# Reading a nanobody's interface with a DUF2283 protein

The starting design is a 116-residue nanobody (VHH) whose CDR loops lie against an acidic helical surface of its target, a DUF2283 domain-containing protein from a Chloroflexota bacterium. All structures and outcomes here are unverified predictions from a structural model, not measurements.

Target sequence: MEPVKFERQFRTPSSEGYYVTQGDERIGRVDLHFASDVVYATLVVEVDVDEDDVQDIIEQVDEELVLSADVPREDFLVTVYRGKDLGFYSDDFFGEEEEEDEEDF

Starting binder: QVQLQESGGGLVQAGGSLRLSCVASGRTAGLIRMVWFRQAPGKERKFVAAIGLETTDYAESVKGRFTISRDNAKNTVHLQMNSLKPEDTAVYYCHSRRRLRDIDYWGKGTQVTVSS

Backbone model:
Amino acid sequence: MEPVKFERQFRTPSSEGYYVTQGDERIGRVDLHFASDVVYATLVVEVDVDEDDVQDIIEQVDEELVLSADVPREDFLVTVYRGKDLGFYSDDFFGEEEEEDEEDF
Amino acid sequence: QVQLQESGGGLVQAGGSLRLSCVASGRTAGLIRMVWFRQAPGKERKFVAAIGLETTDYAESVKGRFTISRDNAKNTVHLQMNSLKPEDTAVYYCHSRRRLRDIDYWGKGTQVTVSS
């Protein structure tokens, strides 16, 4: 399989979430949680992949997202799911309530 | 930054059993497929058995006699060898591979000797 790419969706003080893409196709996501000396990852693959492909993706996550974070880590714990994106949902958001924001006086 | 270490080899009479273990240490996340190979003196290294996520594979010469299993909690793979024959005499190696980086990890091997 060709190497995947990671597109950051969010970043918090102790976690990051990424879409996983191959070419122009989104094939999954990975969420990372950085504990004091352990990194937890949840990988969801949204397309058919074999175990070699899963291994390759985990290795890329480790090298590109965990090592690059420059944190001490004594373990990297990965849970893998096969699943489907059922959509993105947010509180009462339809292109924002920009009128309130722009009237901040 | 991965080290594989085999154990459990030894001398056994034909018809006996041995259980080999391979412990992986270091940056082992993502090393999913683990393989046993063996090498008799003066011969090429040959495939014995492999374990993946949900699959196992065996060389025809060991099918029904050997069983590969995994204990992910201990990062360990086992090879249960039953009904051993003198032709099973070899050094047994544990192997894993990082396909993207074209890196192979091999243990130092454990000797299995089956006497008649």

Numbering is sequential along each chain and follows no antibody scheme.

The binder's CDR3 meets the acidic surface with arginines: Arg98 forms a salt bridge with target Glu59, Arg99 with Asp52, Asp53 and Asp56, and Arg101 with Glu63. In CDR1, Arg27 pairs with target Asp62 and Ala29 rests against Phe76. Binder Gly30, Ile32 and Arg97 make backbone hydrogen bonds to target Gln55, while binder Arg33 and CDR2's Leu53 engage target Glu51.

Each trial mutates the binder and is compared with the parent sequence, the best design up to that point.

## Trial 1

Would Arg98→Phe with Arg99→Lys be a step backward for this binder?

Prediction: Yes, modelled binding worsens sharply, and the binder has no reliable placement. Phenylalanine cannot reproduce Arg98's salt bridge to target Glu59. Lysine keeps the charge facing the target's aspartates but lacks arginine's broad hydrogen-bonding head. Either change could be responsible.

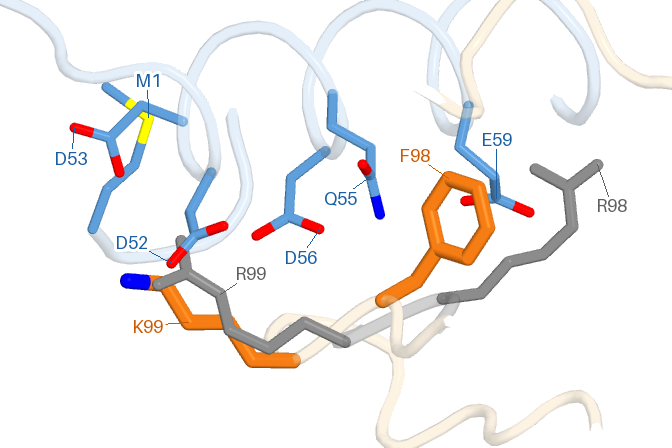
Arg98→Phe and Arg99→Lys near target Asp52, Asp53, Asp56 and Glu59, with old side chains gray, new ones orange and target residues blue. Here and below, any dashes link polar atoms that lie close in one sampled model; only those that persist from model to model count as bonds in the text.

## Trial 2

Would the binder bind better or worse after Gly52→Arg?

Prediction: Much worse, apparently. This CDR2 glycine only grazes target Glu51, and with arginine there the model cannot settle on a pose. Positive charge might seem to suit an acidic neighbourhood, but there is probably too little room for a large side chain.

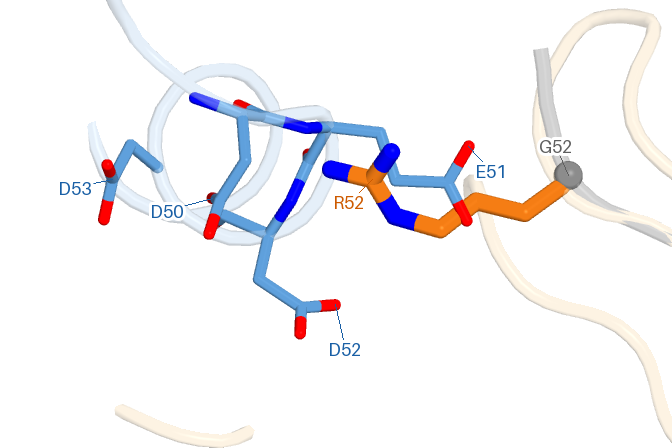
Gly52→Arg overlaid on the parent's pose, near target Asp50, Glu51, Asp52 and Asp53.

## Trial 3

In deciding which designs to keep, should we expect the Arg99→Gly variant to bind worse than the parent sequence?

Prediction: Yes, worse than the parent, with an uncertain binding position. Glycine removes the side chain that bridges target Asp52, Asp53 and Asp56, suggesting that this arginine helps anchor CDR3.

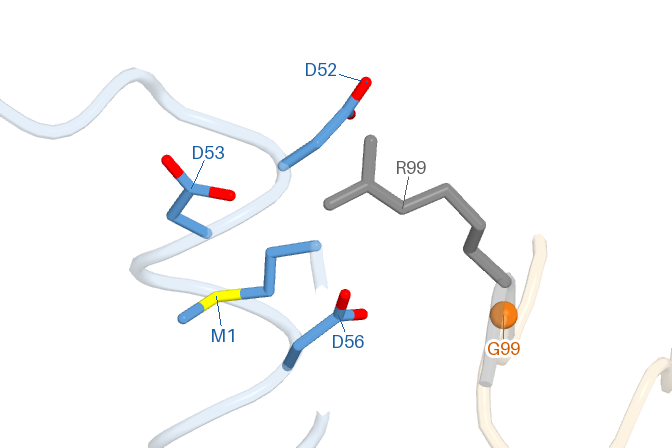
Arg99→Gly beside target Asp52, Asp53 and Asp56.

## Trial 4

Does Leu100→His make this binder stickier to the target?

Prediction: No, it should be less sticky. In CDR3, leucine lies against target Asp56 and Gln60, whereas histidine leans on Glu59 instead. Binder Ile32 also loses its backbone hydrogen bond to target Gln55. The nonpolar leucine seems to fit this stretch of helix better than a polar ring.

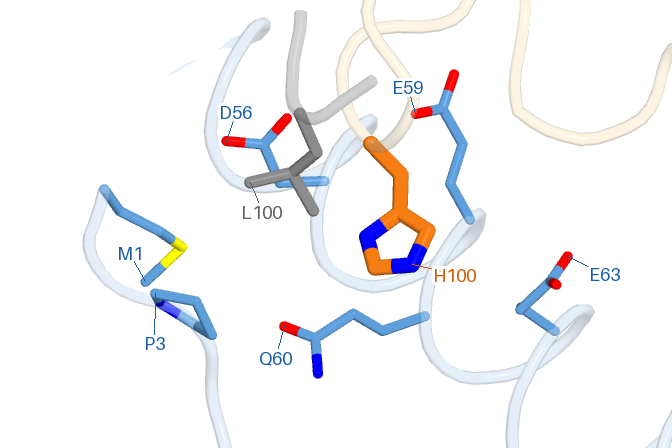
Leu100→His among target Asp56, Glu59, Gln60 and Glu63.

## Trial 5

Would Leu53→Met set this binder back?

Prediction: No, it is a large step forward in the model. Methionine keeps leucine's packing and backbone hydrogen bond with target Glu51 and also reaches target Val54, which binder Ile32 stops contacting. Binder Glu54 gains a backbone hydrogen bond to Glu51. A longer, unbranched side chain plausibly fits the nonpolar valine better. Met53 joins the parent sequence.

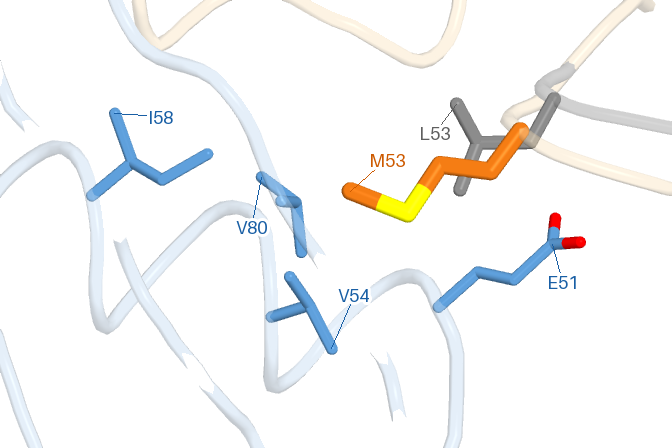
Leu53→Met with target Glu51, Val54, Ile58 and Val80.

## Trial 6

Is binding better or worse after Arg97→Asn?

Prediction: Neither, it should be similar. Both residues make a backbone hydrogen bond from this CDR3 position to target Gln55, so the arginine's charge appears dispensable. The parent sequence stays unchanged.

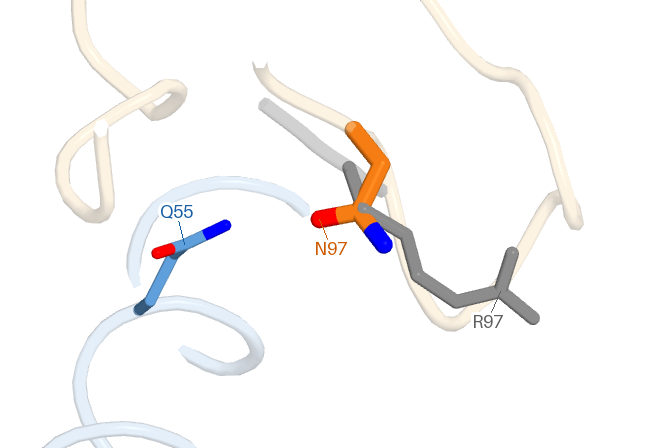
Arg97→Asn next to target Gln55.

## Trial 7

Should a variant combining Arg97→Asn, Arg98→His and Asp104→Asn bind worse than the parent sequence?

Prediction: No, it should bind better. His98 exchanges the salt bridge to target Glu59 for hydrogen bonds with Glu59 and Glu63, and Asn97 adds a hydrogen bond to target Gln55. Position 104, also in CDR3, has no lasting target contact before or after.

Binder Arg99 gains packing with target Gln55 and a backbone hydrogen bond to Glu59, and binder Ile32 now meets Glu51. Backbone hydrogen bonds from binder Ile32 and Arg33 to Gln55, and from binder Glu54 to Glu51, disappear. Asn97 alone made little difference, so the gain probably needs at least one of its companions. All three mutations carry forward.

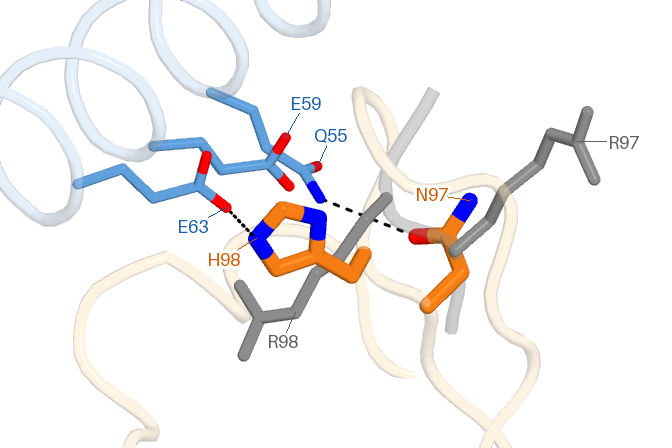
Arg97→Asn and Arg98→His with target Gln55, Glu59 and Glu63.

## Trial 8

Do Gly30→Ser, Ile32→Tyr and Arg99→Tyr together make the binder stickier?

Prediction: No, far less sticky, and no dependable pose emerges. In the parent, Gly30 hydrogen-bonds to target Gln55 and Ile32 nestles against Glu51, Val54 and Gln55. Tyrosine might crowd that spot, and at position 99 it cannot form salt bridges. The effects cannot be separated.

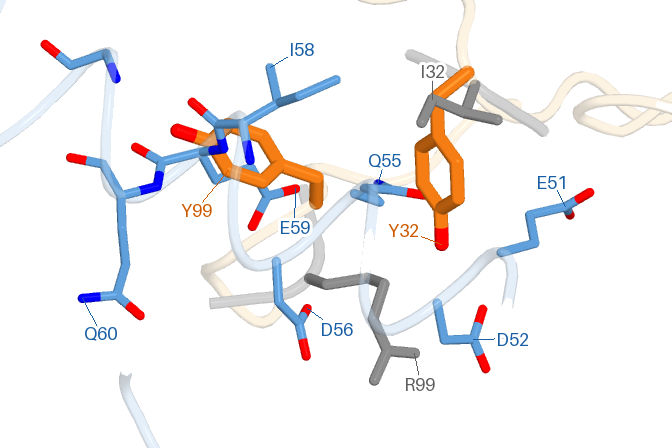
Ile32→Tyr and Arg99→Tyr overlaid on the parent's pose, near target Glu51, Asp52, Gln55 and Asp56.

## Trial 9

Would Met53→His be a step backward?

Prediction: Yes, computed binding falls steeply, and the binder's position becomes unclear. Methionine lies along target Glu51 and Val54. A shorter, rigid, polar ring is probably a poor substitute for that flexible nonpolar contact.

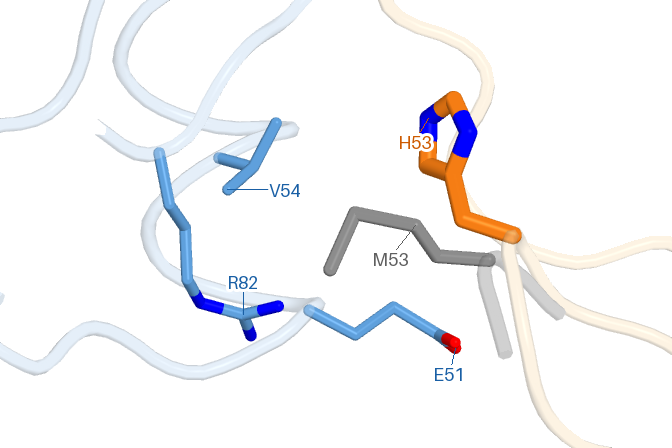
Met53→His overlaid on the parent's pose, near target Glu51, Val54 and Arg82.

## Trial 10

Would the binder bind better or worse with Arg33→Lys, Met53→Tyr and His98→Asn?

Prediction: Far worse, with no trustworthy arrangement of the complex. Arg33 only brushes target Glu51 and Gln55, but Met53 reaches Val54 and His98 links Glu59 and Glu63. Another ring at position 53 is a reasonable suspect, though any of the three could contribute.

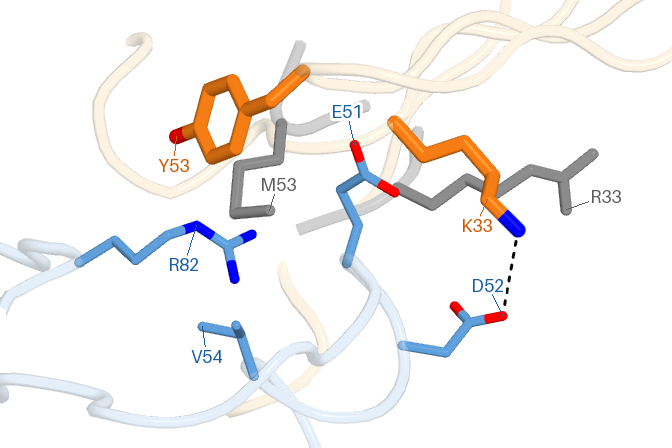
Arg33→Lys and Met53→Tyr near target Glu51, Asp52, Val54 and Arg82.

## Trial 11

Should we expect Thr55→Asn with Arg99→Trp to bind worse than the parent sequence?

Prediction: Yes, much worse, and the model cannot place the binder reliably. Thr55 in CDR2 has only a glancing contact with target Glu51. Tryptophan's inability to form salt bridges with target Asp52 and Asp56 is the likelier cause, although this pair cannot establish that.

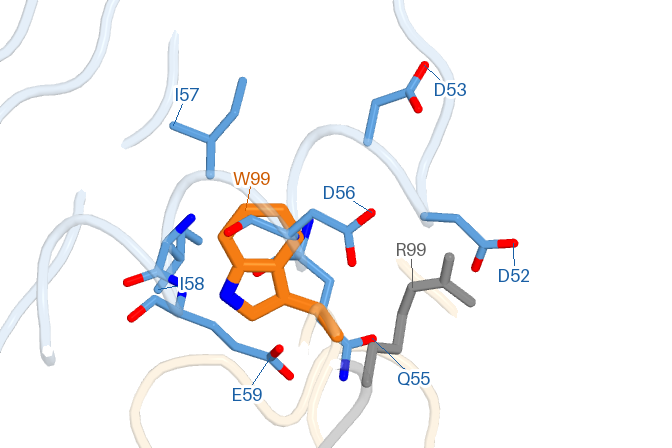
Arg99→Trp overlaid on the parent's pose, near target Asp52, Gln55, Asp56 and Glu59.

## Trial 12

Does Arg99→Phe make this binder stickier?

Prediction: No, it should be far less sticky, and its pose is unresolved. This time position 99 changes alone. Phenylalanine offers bulk but no charge or side-chain hydrogen bonds for target Asp52 and Asp56, so filling the space appears insufficient.

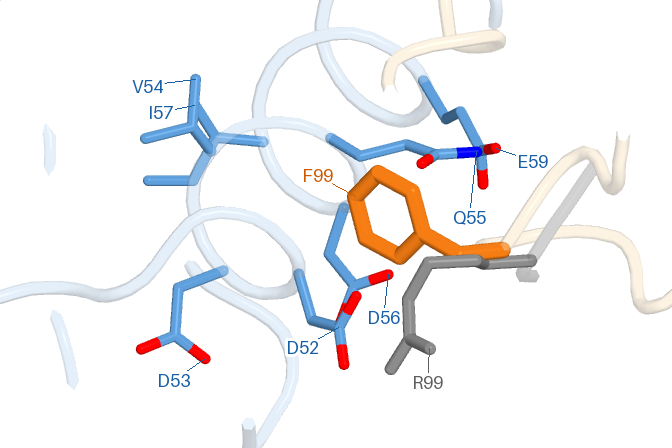
Arg99→Phe overlaid on the parent's pose, near target Asp52, Gln55, Asp56 and Glu59.

## Trial 13

Would Gly52→His with Arg99→Asn set the binder back?

Prediction: Yes, expected binding drops a long way, with no convincing pose. Histidine adds bulk beside target Glu51, while asparagine is polar but short and uncharged opposite Asp52 and Asp56. Both positions have suffered from single mutations, so either could explain this.

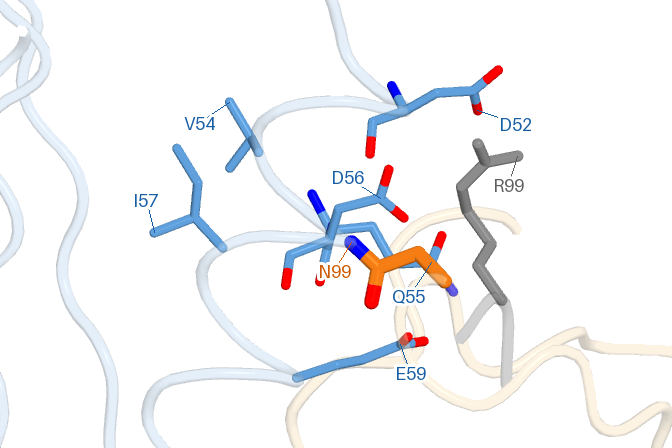
Arg99→Asn overlaid on the parent's pose, near target Asp52, Gln55, Asp56 and Glu59.

## Trial 14

Is binding better or worse after Gly30→His and Met34→Val in CDR1?

Prediction: Better. His30 keeps the backbone hydrogen bond to target Gln55, and its ring adds contact with Glu59. Binder Arg27 exchanges an unfavorable closeness to the positive charge of target Arg73 for a hydrogen bond to that residue's backbone. Position 34 has no steady contact either way, but an indirect contribution from valine remains possible. Both mutations enter the parent sequence.

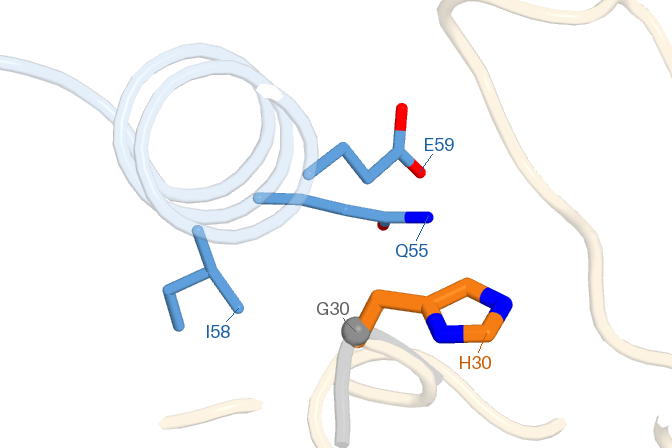
Gly30→His with target Gln55, Ile58 and Glu59.

## Trial 15

Should the variant with Asn97→Asp and Arg99→Met bind worse than the parent sequence?

Prediction: Yes, far worse, with its placement in doubt. Aspartate puts negative charge near an acidic helix, where Asn97 hydrogen-bonds to target Gln55. Methionine is long and flexible like arginine but cannot pair with target Asp52 and Asp56. Both changes plausibly hurt.

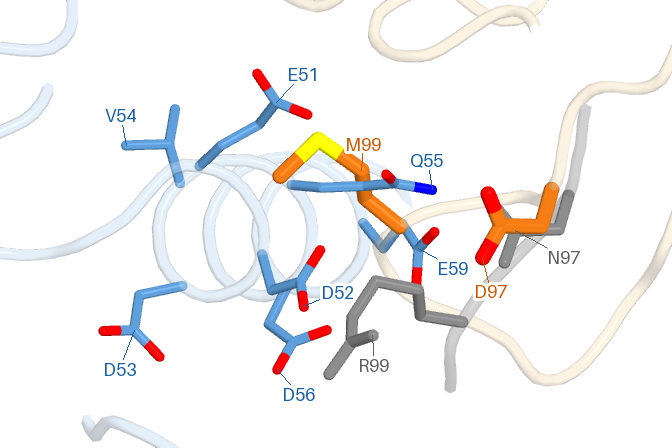
Asn97→Asp and Arg99→Met overlaid on the parent's pose, near target Asp52, Gln55, Asp56 and Glu59.

## Trial 16

Does Arg33→Tyr make the binder stickier?

Prediction: No, much less sticky. Arginine lightly contacts target Glu51 and Gln55, and tyrosine only skims Gln55. The larger changes lie elsewhere: binder Arg27 loses its salt bridge to target Asp62, His30 its backbone hydrogen bond to Gln55, and Ile32 its contact with Glu51.

New backbone hydrogen bonds (binder Arg27 to target Arg73, binder Glu54 to target Glu51) and contact between binder Ile32 and target Ile58 do not compensate. Arg33 may help seat CDR1 despite its slight direct contact.

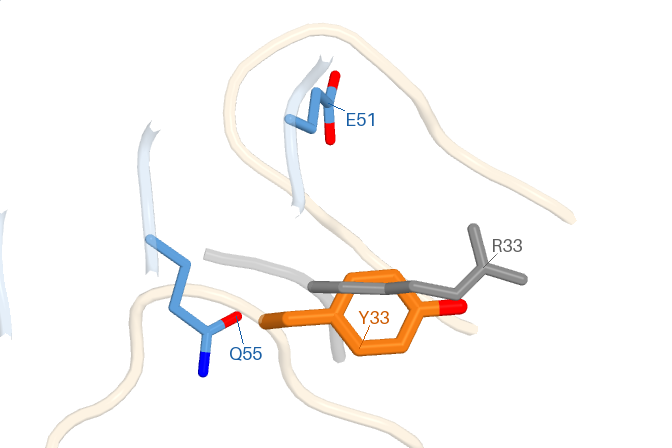
Arg33→Tyr beside target Glu51 and Gln55.

## Trial 17

Would Arg33→Asn, Gly52→Phe and Arg101→Ser together be a step backward?

Prediction: Yes, modelled binding worsens greatly, and no reliable pose remains. Serine cannot keep Arg101's salt bridge to target Glu63, while the other mutations remove positive charge and add bulk near target Glu51. Their individual shares are unknown.

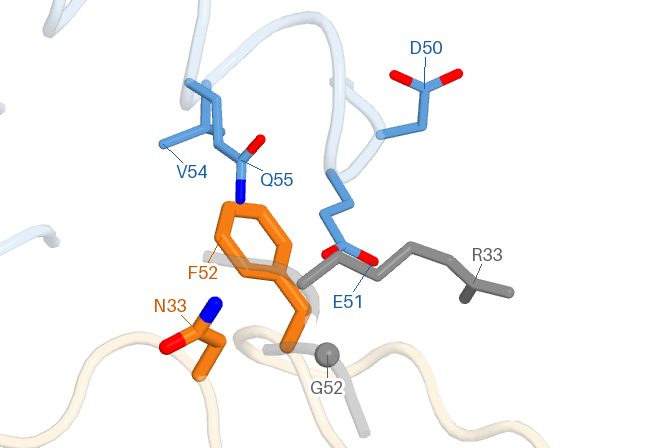
Arg33→Asn and Gly52→Phe near target Asp50, Glu51, Val54 and Gln55.

## What this target wants from a binder

The best design comes from trial 14 and carries Gly30→His, Met34→Val, Leu53→Met, Arg97→Asn, Arg98→His and Asp104→Asn. It is predicted to bind far better than the start, with a confidently modelled interface.

Final binder: QVQLQESGGGLVQAGGSLRLSCVASGRTAHLIRVVWFRQAPGKERKFVAAIGMETTDYAESVKGRFTISRDNAKNTVHLQMNSLKPEDTAVYYCHSNHRLRDINYWGKGTQVTVSS

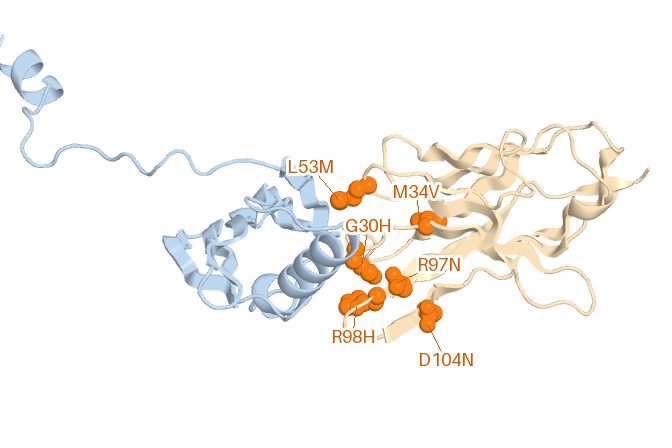
The whole final complex, with the target pale blue, the binder pale orange and side chains that differ from the start as orange spheres.

The predictions favor arginine at binder position 99, facing target Asp52 and Asp56. Every variant replacing it fared worse, including the single changes to glycine and phenylalanine. They also favor flexible, nonpolar Met53 against target Glu51 and Val54, and Leu100 over histidine along the helix.

Around target Gln55, Glu59 and Glu63, the favored design uses the hydrogen-bonding residues His30, Asn97 and His98, although their benefits appeared only in combinations. It retains binder Ala29 against target Phe76 and binder Ile32 against Glu51 and Gln55. Salt bridges join binder Arg27 to target Asp62, Arg101 to Glu63, and Glu54 to Arg82, though none was tested alone.

The predictions argue against bulk at binder position 52, rings at 53, and replacing Arg33 just because it makes little contact. On this acidic surface, they favor well-placed positive charge supported by close packing and hydrogen bonds over simply adding more arginines.